# Mutational analysis of a nanobody designed against a Saprospirales endonuclease domain-containing protein

Target, an endonuclease domain-containing protein from Saprospirales: MSYKTVLELARWMRTNPTPAEQIFWSKVRNKKFYGLKFYRQYIIEHSNILGSKSFFISDFYCHQGKTIIEIDGDIHHYQMEYDQLREERLIEMEYNILRFENDLVLNNWNAVESELKRKLLL

Starting nanobody, numbered sequentially along its chain: QVQLVETGGGLVQAGGSLRLSCAASGSTSSFFAIGWFRQAPGKEREFVATIISSGGPTYYADSVKGRFTISRDNGKNMVYLQMHSLKPEDTAIYYCAAIVSKHAFGAEDYGYWGQGTQVTVSS

Folding the sequences together gives this model.
């Protein structure tokens, strides 16, 4: 896969957000969250084997604390092993990871905001 | 368990057409991406095409653009590779593969693979 291809995919995902992603973005876009800049569908190259590239795509990213934010729905059994390996690779790359469930973002923004403040503004 | 089963391979003359099918089954049927890879004798496995689930985009290797079309059956985890204008260089074992996580995209992120189906294009 090329970097151009993953850019096109990320662009498509930004135009087709989940309801929880829409709410999160509405709260943090344009530096509305304490002046911090957030990025959507942030791309991280995690391998390049003989010119064949592979990428992680995080739901949101904030440069403060090198922090990936992911909003997860239902966790399928077969996804859990992949998600664990991915998280280990991201930690190796010195990213911090903050996860929220869809329902929390949809139904309790104050809890999300409190956790974001605690992790990003200390 | 997730299983991927390919069908539709066979022998065809150059310039001919084939349609490959991939049935995805298991405890759940939701995948982020389903695609096709191929491996010719003595060569590395290479990407052919992929489709993002939920009506998402399609992507093709340069070597097959304009000749191959990937599509998905509505409401099913069935993916098709329609192949036209086949060349002897398209001879390979074709594998269906899937990415389960929307947080990854690349050849190293296809975590589930079928057994493959042989496509042979004679001159």
């Amino acid at each position: 896969m090329s970097y151009k291809t993953v850019l096109e995919l990320a662009r498509w995902m930004r135009t087709n957000p989940t309801p929880a992603e829409q709410i999160f973005w509405s709260k943090v876009r344009n530096k509305k969250f304490y002046g911090l800049k957030f990025y959507r569908q942030y791309i991280i190259e995690h391998s390049n084997i003989l010119g064949s590239k592979s990428f992680f795509i995080s739901d949101f990213y904030c440069h403060q604390g090198k922090t990936i934010i992911e909003i997860d729905g239902d966790i399928h059994h077969y996804q859990m092993e992949y998600d664990q390996l991915r998280e280990e690779r991201l930690i190796e790359m010195e990213y911090n990871i903050l996860r929220f469930e869809n329902d929390l973002v949809l139904n309790n923004w104050n809890a999300v905001e409190s956790e974001l403040k605690r992790k990003l503004l200390l | 368990q997730v299983q991927l089963v390919e069908t539709g391979g066979g022998l065809v003359q150059a310039g001919g057409s084939l349609r490959l099918s991939c049935a995805a089954s298991g405890s759940t049927s939701s995948f982020f991406a389903i695609g096709w890879f191929r491996q010719a004798p003595g060569k590395e496995r290479e990407f052919v095409a992929t489709i993002i689930s939920s009506g998402g985009p399609t992507y093709y290797a340069d070597s097959v653009k304009g000749r191959f079309t990937i599509s998905r059956d509505n409401g099913k985890n069935m993916v098709y590779l329609q192949m036209h204008s086949l060349k002897p260089e398209d001879t390979a074992i074709y594998y269906c593969a899937a990415i389960v996580s929307k947080h990854a995209f690349g050849a190293e992120d296809y975590g589930y693979w079928g057994q493959g189906t042989q496509v042979t294009v004679s001159s």

All structures and changes in binding described here were predicted by computation, not measured.

## 1. F31V/F105V/D109Q

Modeling suggested that F31V/F105V/D109Q greatly loosened binding relative to the starting design, and no reliable pose emerged. In the binder's CDR3, F105 had rested against target M1, T5, V6 and L9, while D109 had hydrogen-bonded to target H46 and Y82. F31, in CDR1, had no consistent contact. Valine may have been too small to replace the ring at 105, although no mutation was tested separately.

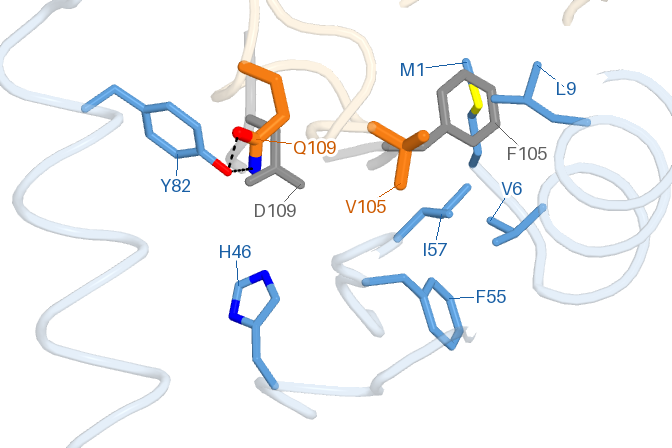
F105V and D109Q near target M1, V6, L9, H46 and Y82, with old side chains in gray, new ones in orange and target residues in blue. The close-ups each come from a single predicted structure, whose polar contacts are dashed; a bond that most other predictions lack is treated as absent in the text.

## 2. P57V/Y59R/A104D

P57V/Y59R/A104D seemed highly unfavorable to predicted binding when placed in the starting design, and the binder could not be positioned with confidence. In CDR2, P57 had lain against target W12, and Y59 against target T5 and L9. In CDR3, A104 had touched target Y82. Introducing charges at two largely nonpolar contacts may have been costly.

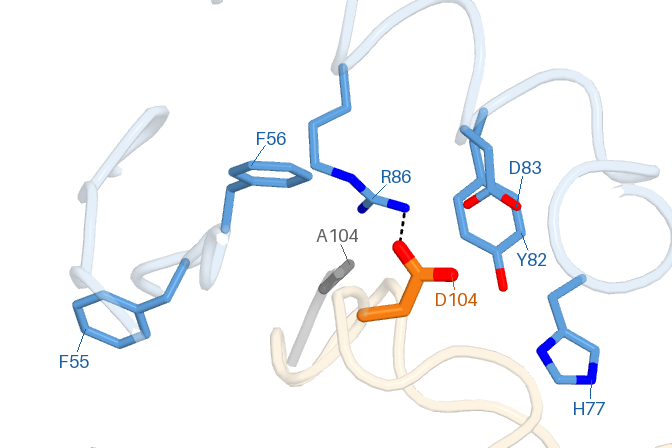
A104D near target F56, Y82, D83 and R86.

## 3. G55P/Y59L/S101A

According to the calculations, G55P/Y59L/S101A compromised binding relative to the starting design. Binder P55, like the glycine before it, only grazed target W12. L59 contacted target T5, E8 and L9 but could not supply the tyrosine's hydrogen bond to the L9 backbone. In CDR3, A101 gave up the serine's contact with target Y82, and nearby H103 lost its interactions with target E70 and R86. These losses perhaps outweighed the few contacts gained elsewhere.

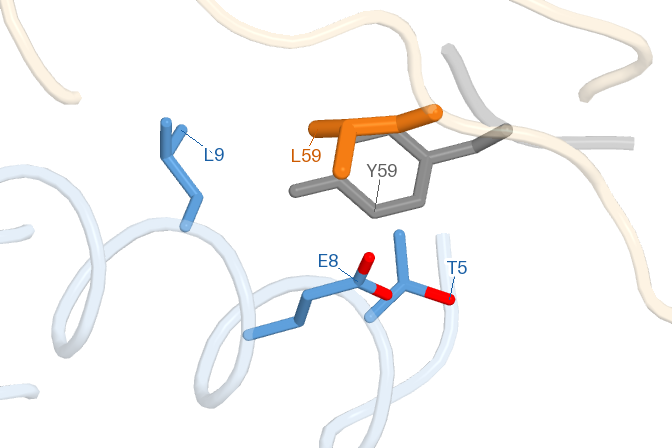
Y59L beside target T5, E8 and L9.

## 4. F32K/T50I/Y59L

For predicted binding, F32K/T50I/Y59L was strongly detrimental compared with the starting design. In CDR1, F32 had covered target L9 and M13, whereas K32 formed a salt bridge with target D74 in a displaced pose. Binder I50 made fuller contact with target M1, and L59 stayed against target T5 and L9 without the hydrogen bond. The new ion pair may have been poor compensation for the lost hydrophobic cover.

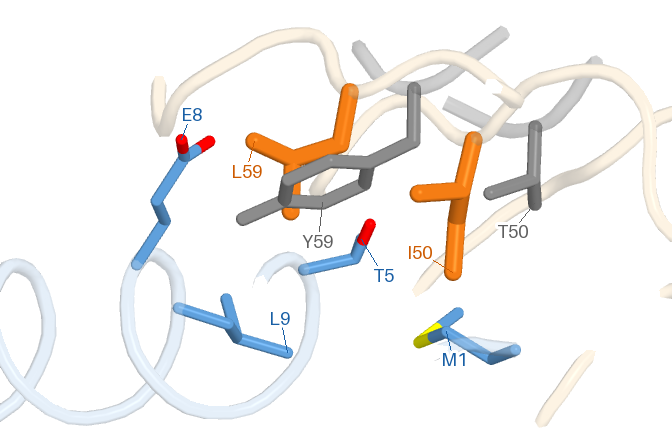
Y59L and T50I near target M1, T5, E8 and L9.

## 5. T28S/S30T/S101I

The binder with T28S/S30T/S101I was predicted to fall far short of the starting design. The two conservative CDR1 mutations only brushed the target around Y78. Binder I101 leaned on target R86 instead of Y82, and neighboring V100 no longer packed against target Y78 and Q79. The bulkier, branched side chain may have unsettled this part of CDR3. None of the first five variants was retained.

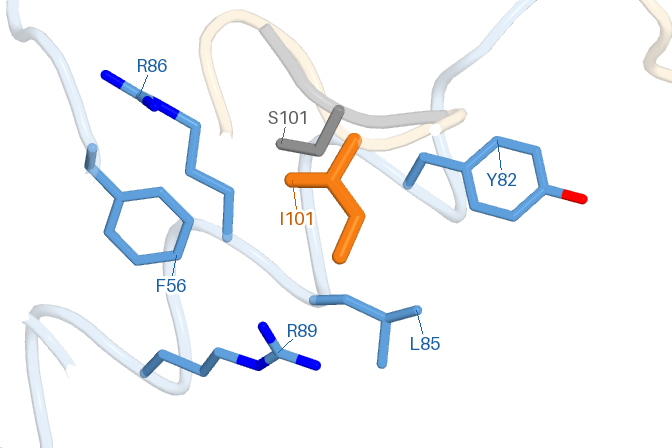
S101I near target F56, Y82, L85 and R86, with the old binder superimposed on the new pose.

## 6. V100T/K102R/H103R

The modeled complex suggested that V100T/K102R/H103R tightened binding relative to the starting design, making this variant the best design so far. Binder T100 kept the contact with target Y78 and the backbone hydrogen bond to Q79, while R102 preserved the lysine's salt bridges to target E21 and D59.

The largest change in contacts came at binder position 103. Arginine retained the histidine's backbone hydrogen bonds to target I57 and R86, and added salt bridges to target D59, E70 and D72 and a hydrogen bond to the I71 backbone. Its long, positively charged side chain plausibly suited this acidic cluster despite the nearby target R86 and R99, though the three mutations were tested only together.

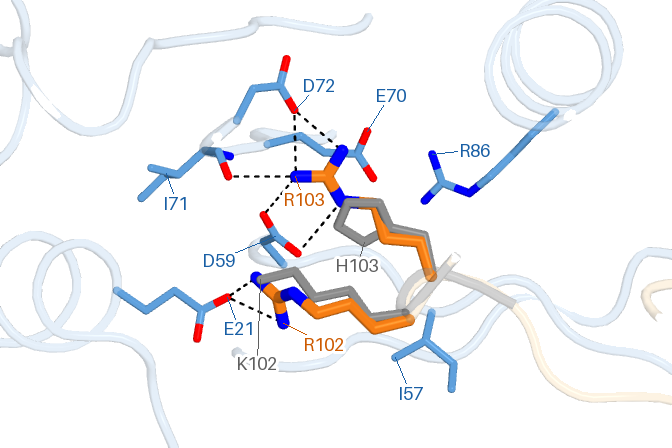
H103R and K102R among target E21, I57, D59, E70, D72 and R86.

## 7. G56M/R103W/D109F

Placed in the best design so far, G56M/R103W/D109F seemed very unfavorable to computed binding. The pose moved, and binder W103 lay against target L9, M13 and I57, away from the acidic cluster. Binder F109 exchanged the aspartate's hydrogen bonds for packing against target F56, L85 and R86, and M56 in CDR2 settled against target W12. The added hydrophobic contact apparently could not replace the polar interactions.

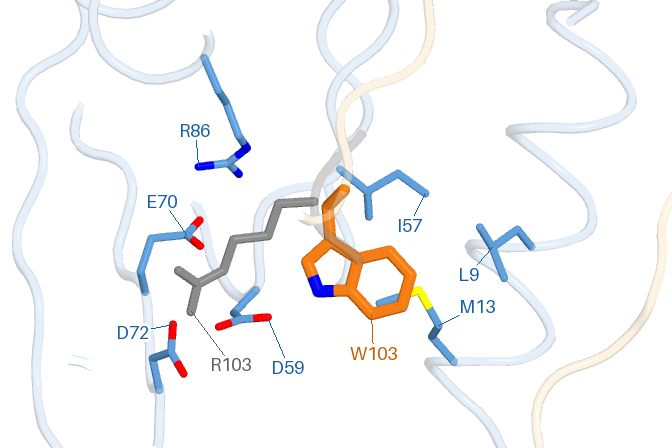
R103W with target L9, M13, I57, D59, E70 and D72.

## 8. G56D/R103Y/Y112F

The calculations indicated that G56D/R103Y/Y112F severely compromised binding against the best design so far, leaving no dependable pose. Tyrosine at binder position 103 could not reproduce the arginine's salt bridges. The variant also put a charge where binder G56 had skimmed target W12, and removed the hydroxyl of binder Y112, which had hydrogen-bonded to the target Y78 backbone. Any of these could have contributed.

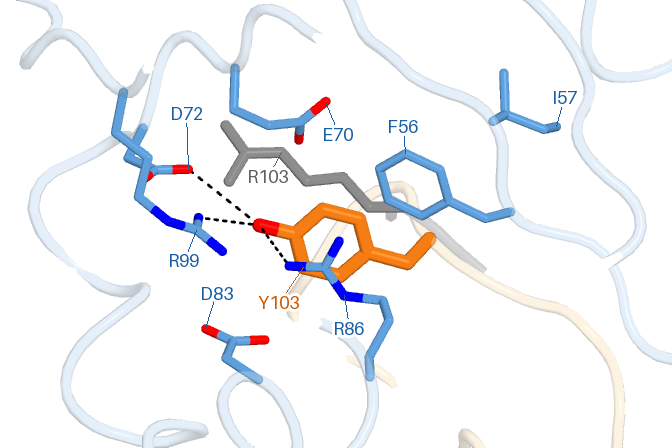
R103Y near target I57, E70, D72, R86 and R99.

## 9. S30D/R102E/F105N

As far as predicted binding was concerned, S30D/R102E/F105N was highly detrimental to the best design so far, and its placement was uncertain. R102E reversed a charge that had paired with target E21 and D59, probably introducing repulsion. F105N put a small polar group where a ring had met the target's N-terminal helix, and S30D altered a CDR1 contact with target H76.

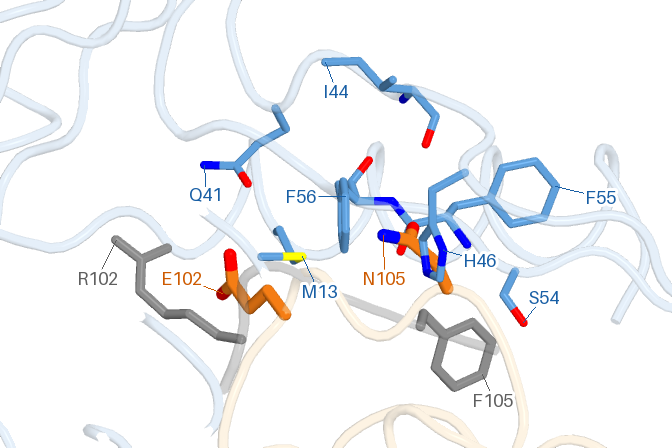
F105N and R102E, superimposed on the earlier design's pose, with target M13, Q41, H46, F55 and F56.

## 10. R103F

The binder with R103F alone was predicted to underperform the best design so far by a wide margin, and no convincing pose was found. This variant isolated position 103. Phenylalanine has neither the charge to pair with target D59, E70 and D72 nor a side-chain donor for the I71 backbone. Together with the tryptophan and tyrosine variants, it implied that this site favored a cation over a large aromatic ring.

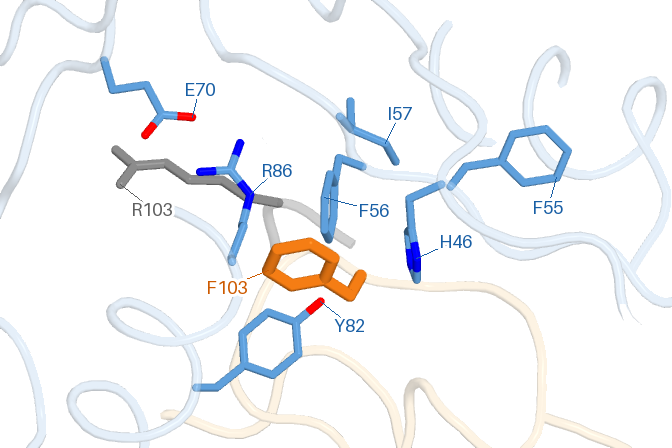
R103F, superimposed on the earlier design's pose, near target F56, I57, E70 and R86.

## 11. Y59F

The model suggested that Y59F greatly loosened binding relative to the best design so far. Binder Y59 had touched target T5 and hydrogen-bonded to the L9 backbone, whereas F59, lacking the hydroxyl, lay against target E8 and L9. Elsewhere, binder F32 lost contact with target L9, and binder R102 lost its salt bridge to target D59. The contacts did not establish which change accounted for so large an effect. None of variants 7 to 11 was retained.

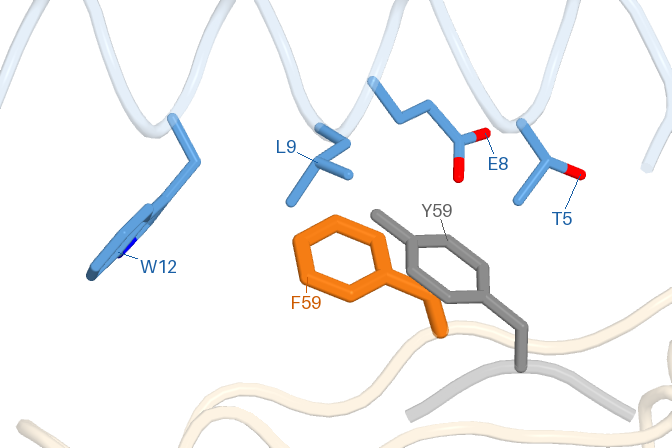
Y59F beside target T5, E8, L9 and W12.

## 12. P57E/T58S/Y59I

P57E/T58S/Y59I seemed favorable to predicted binding when placed in the best design so far, and the variant took over that role. Binder E57 lay against target W12 as the proline had, S58 made no lasting contact, and I59 packed against target E8 and L9. The framework also gained contacts, with binder F47 meeting target T5 and binder D62 forming a salt bridge with target K4.

The tyrosine's hydrogen bond was therefore dispensable in this combination. A closer overall fit to the helix may explain the gain, but it could not be assigned to isoleucine alone.

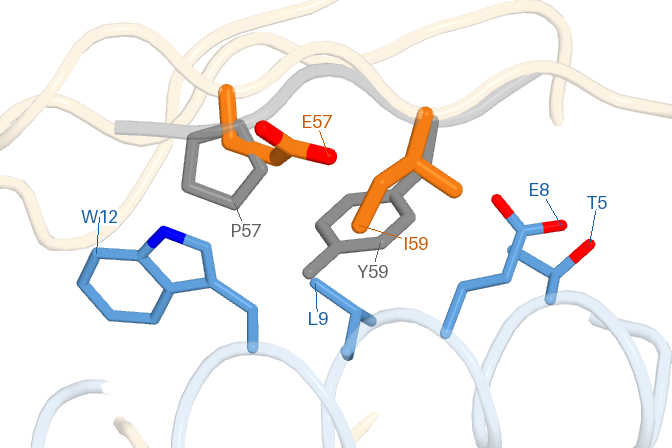
Y59I and P57E near target T5, E8, L9 and W12, with the old binder superimposed on the new pose.

## 13. I52L/T100S/F105N

By computation, I52L/T100S/F105N appeared to compromise binding severely relative to the best design so far. It gave no trustworthy pose and was discarded. Binder I52 had contacted target L9 and W12, and T100 had contacted target Y78. Both mutations were conservative, so suspicion fell mainly on the loss of binder F105, which by then lay among target M1, L9, M13 and I57.

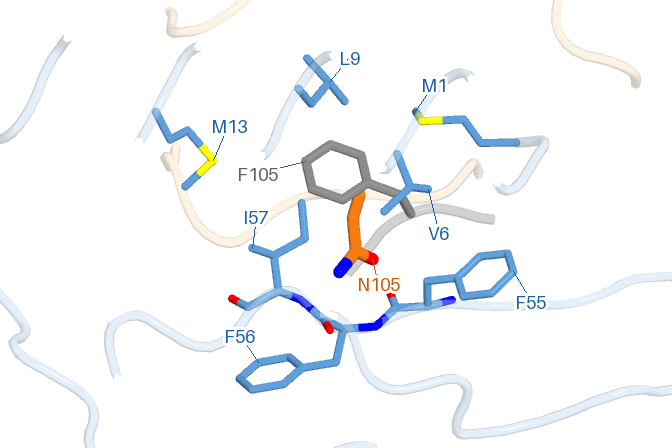
F105N near target M1, L9, M13, F55 and I57.

## 14. Y110W

For predicted binding, Y110W was beneficial relative to the best design so far, and it was carried forward. The CDR3 tyrosine had scarcely reached target M1, whereas the larger indole rested against it, probably covering more of the nonpolar methionine. Binder S54 also gained contact with target W12. The improvement came even though binder F105 left target M1 and binder R102 lost its salt bridge to target E21.

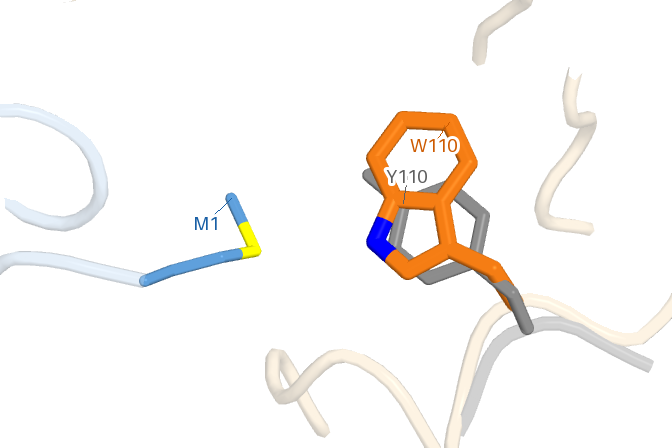
Y110W beside target M1.

## 15. S30H/F105G/Y112W

The binder with S30H/F105G/Y112W was predicted to bind far more weakly than the best design so far, and it lacked a well-defined pose. Binder S30 and Y112 had made only glancing contact with target Y78. Glycine at 105, however, removed the entire side chain that had lain against target L9, M13 and I57, which was the likeliest cause.

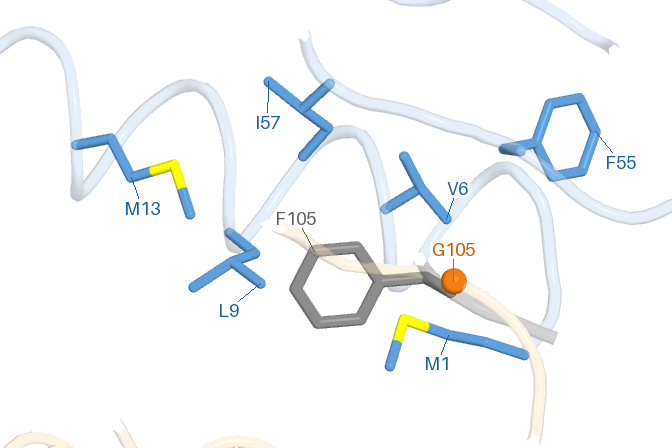
F105G near target L9, M13, F55 and I57.

## The final design and the target's preferences

Variant 14 was the best design overall, with a confidently modeled interface and far better predicted binding than the starting nanobody. It carried P57E/T58S/Y59I/V100T/K102R/H103R/Y110W.

Final sequence: QVQLVETGGGLVQAGGSLRLSCAASGSTSSFFAIGWFRQAPGKEREFVATIISSGGESIYADSVKGRFTISRDNGKNMVYLQMHSLKPEDTAIYYCAAITSRRAFGAEDWGYWGQGTQVTVSS

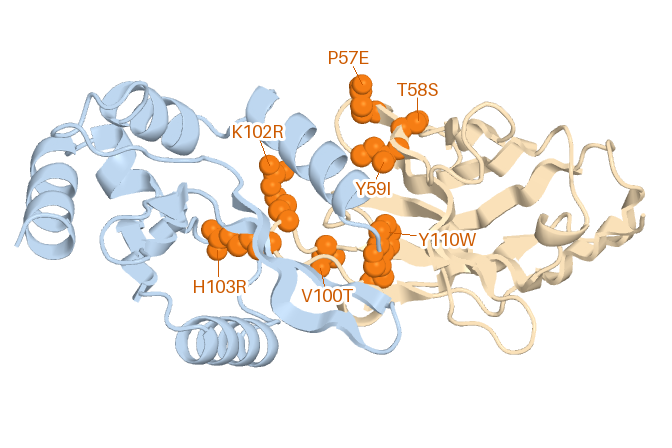
The final complex, with the target in pale blue, the binder in pale orange and the side chains that differ from the start as orange spheres.

The predictions favored two CDR3 anchors, both also hydrogen-bonded through their backbones to the target strand containing F55 and I57. One was arginine at binder position 103, facing target D59, E70 and D72. The other was phenylalanine at 105, against target L9, M13 and I57. Every replacement of F105 accompanied a large predicted loss, though none was tested alone.

Around these anchors, the models favored largely nonpolar cover for the target's N-terminal helix and the adjoining M1, supplied by binder F32, F47, I52, I59 and W110. Position 59 needed particular care, since isoleucine was favored only in combination with E57 and S58, while phenylalanine alone fared badly. Polar support came from binder D62 and K65 at target K4 and E8, and from binder E108 and D109 at target S54 and Y82.

The predictions argued most clearly against large neutral aromatics at binder position 103 and small or polar residues at 105. More tentatively, because these mutations came in groups, they disfavored a charge at 32 or 104, an acidic residue at 102, a bulky one at 101 and the loss of aspartate at 109.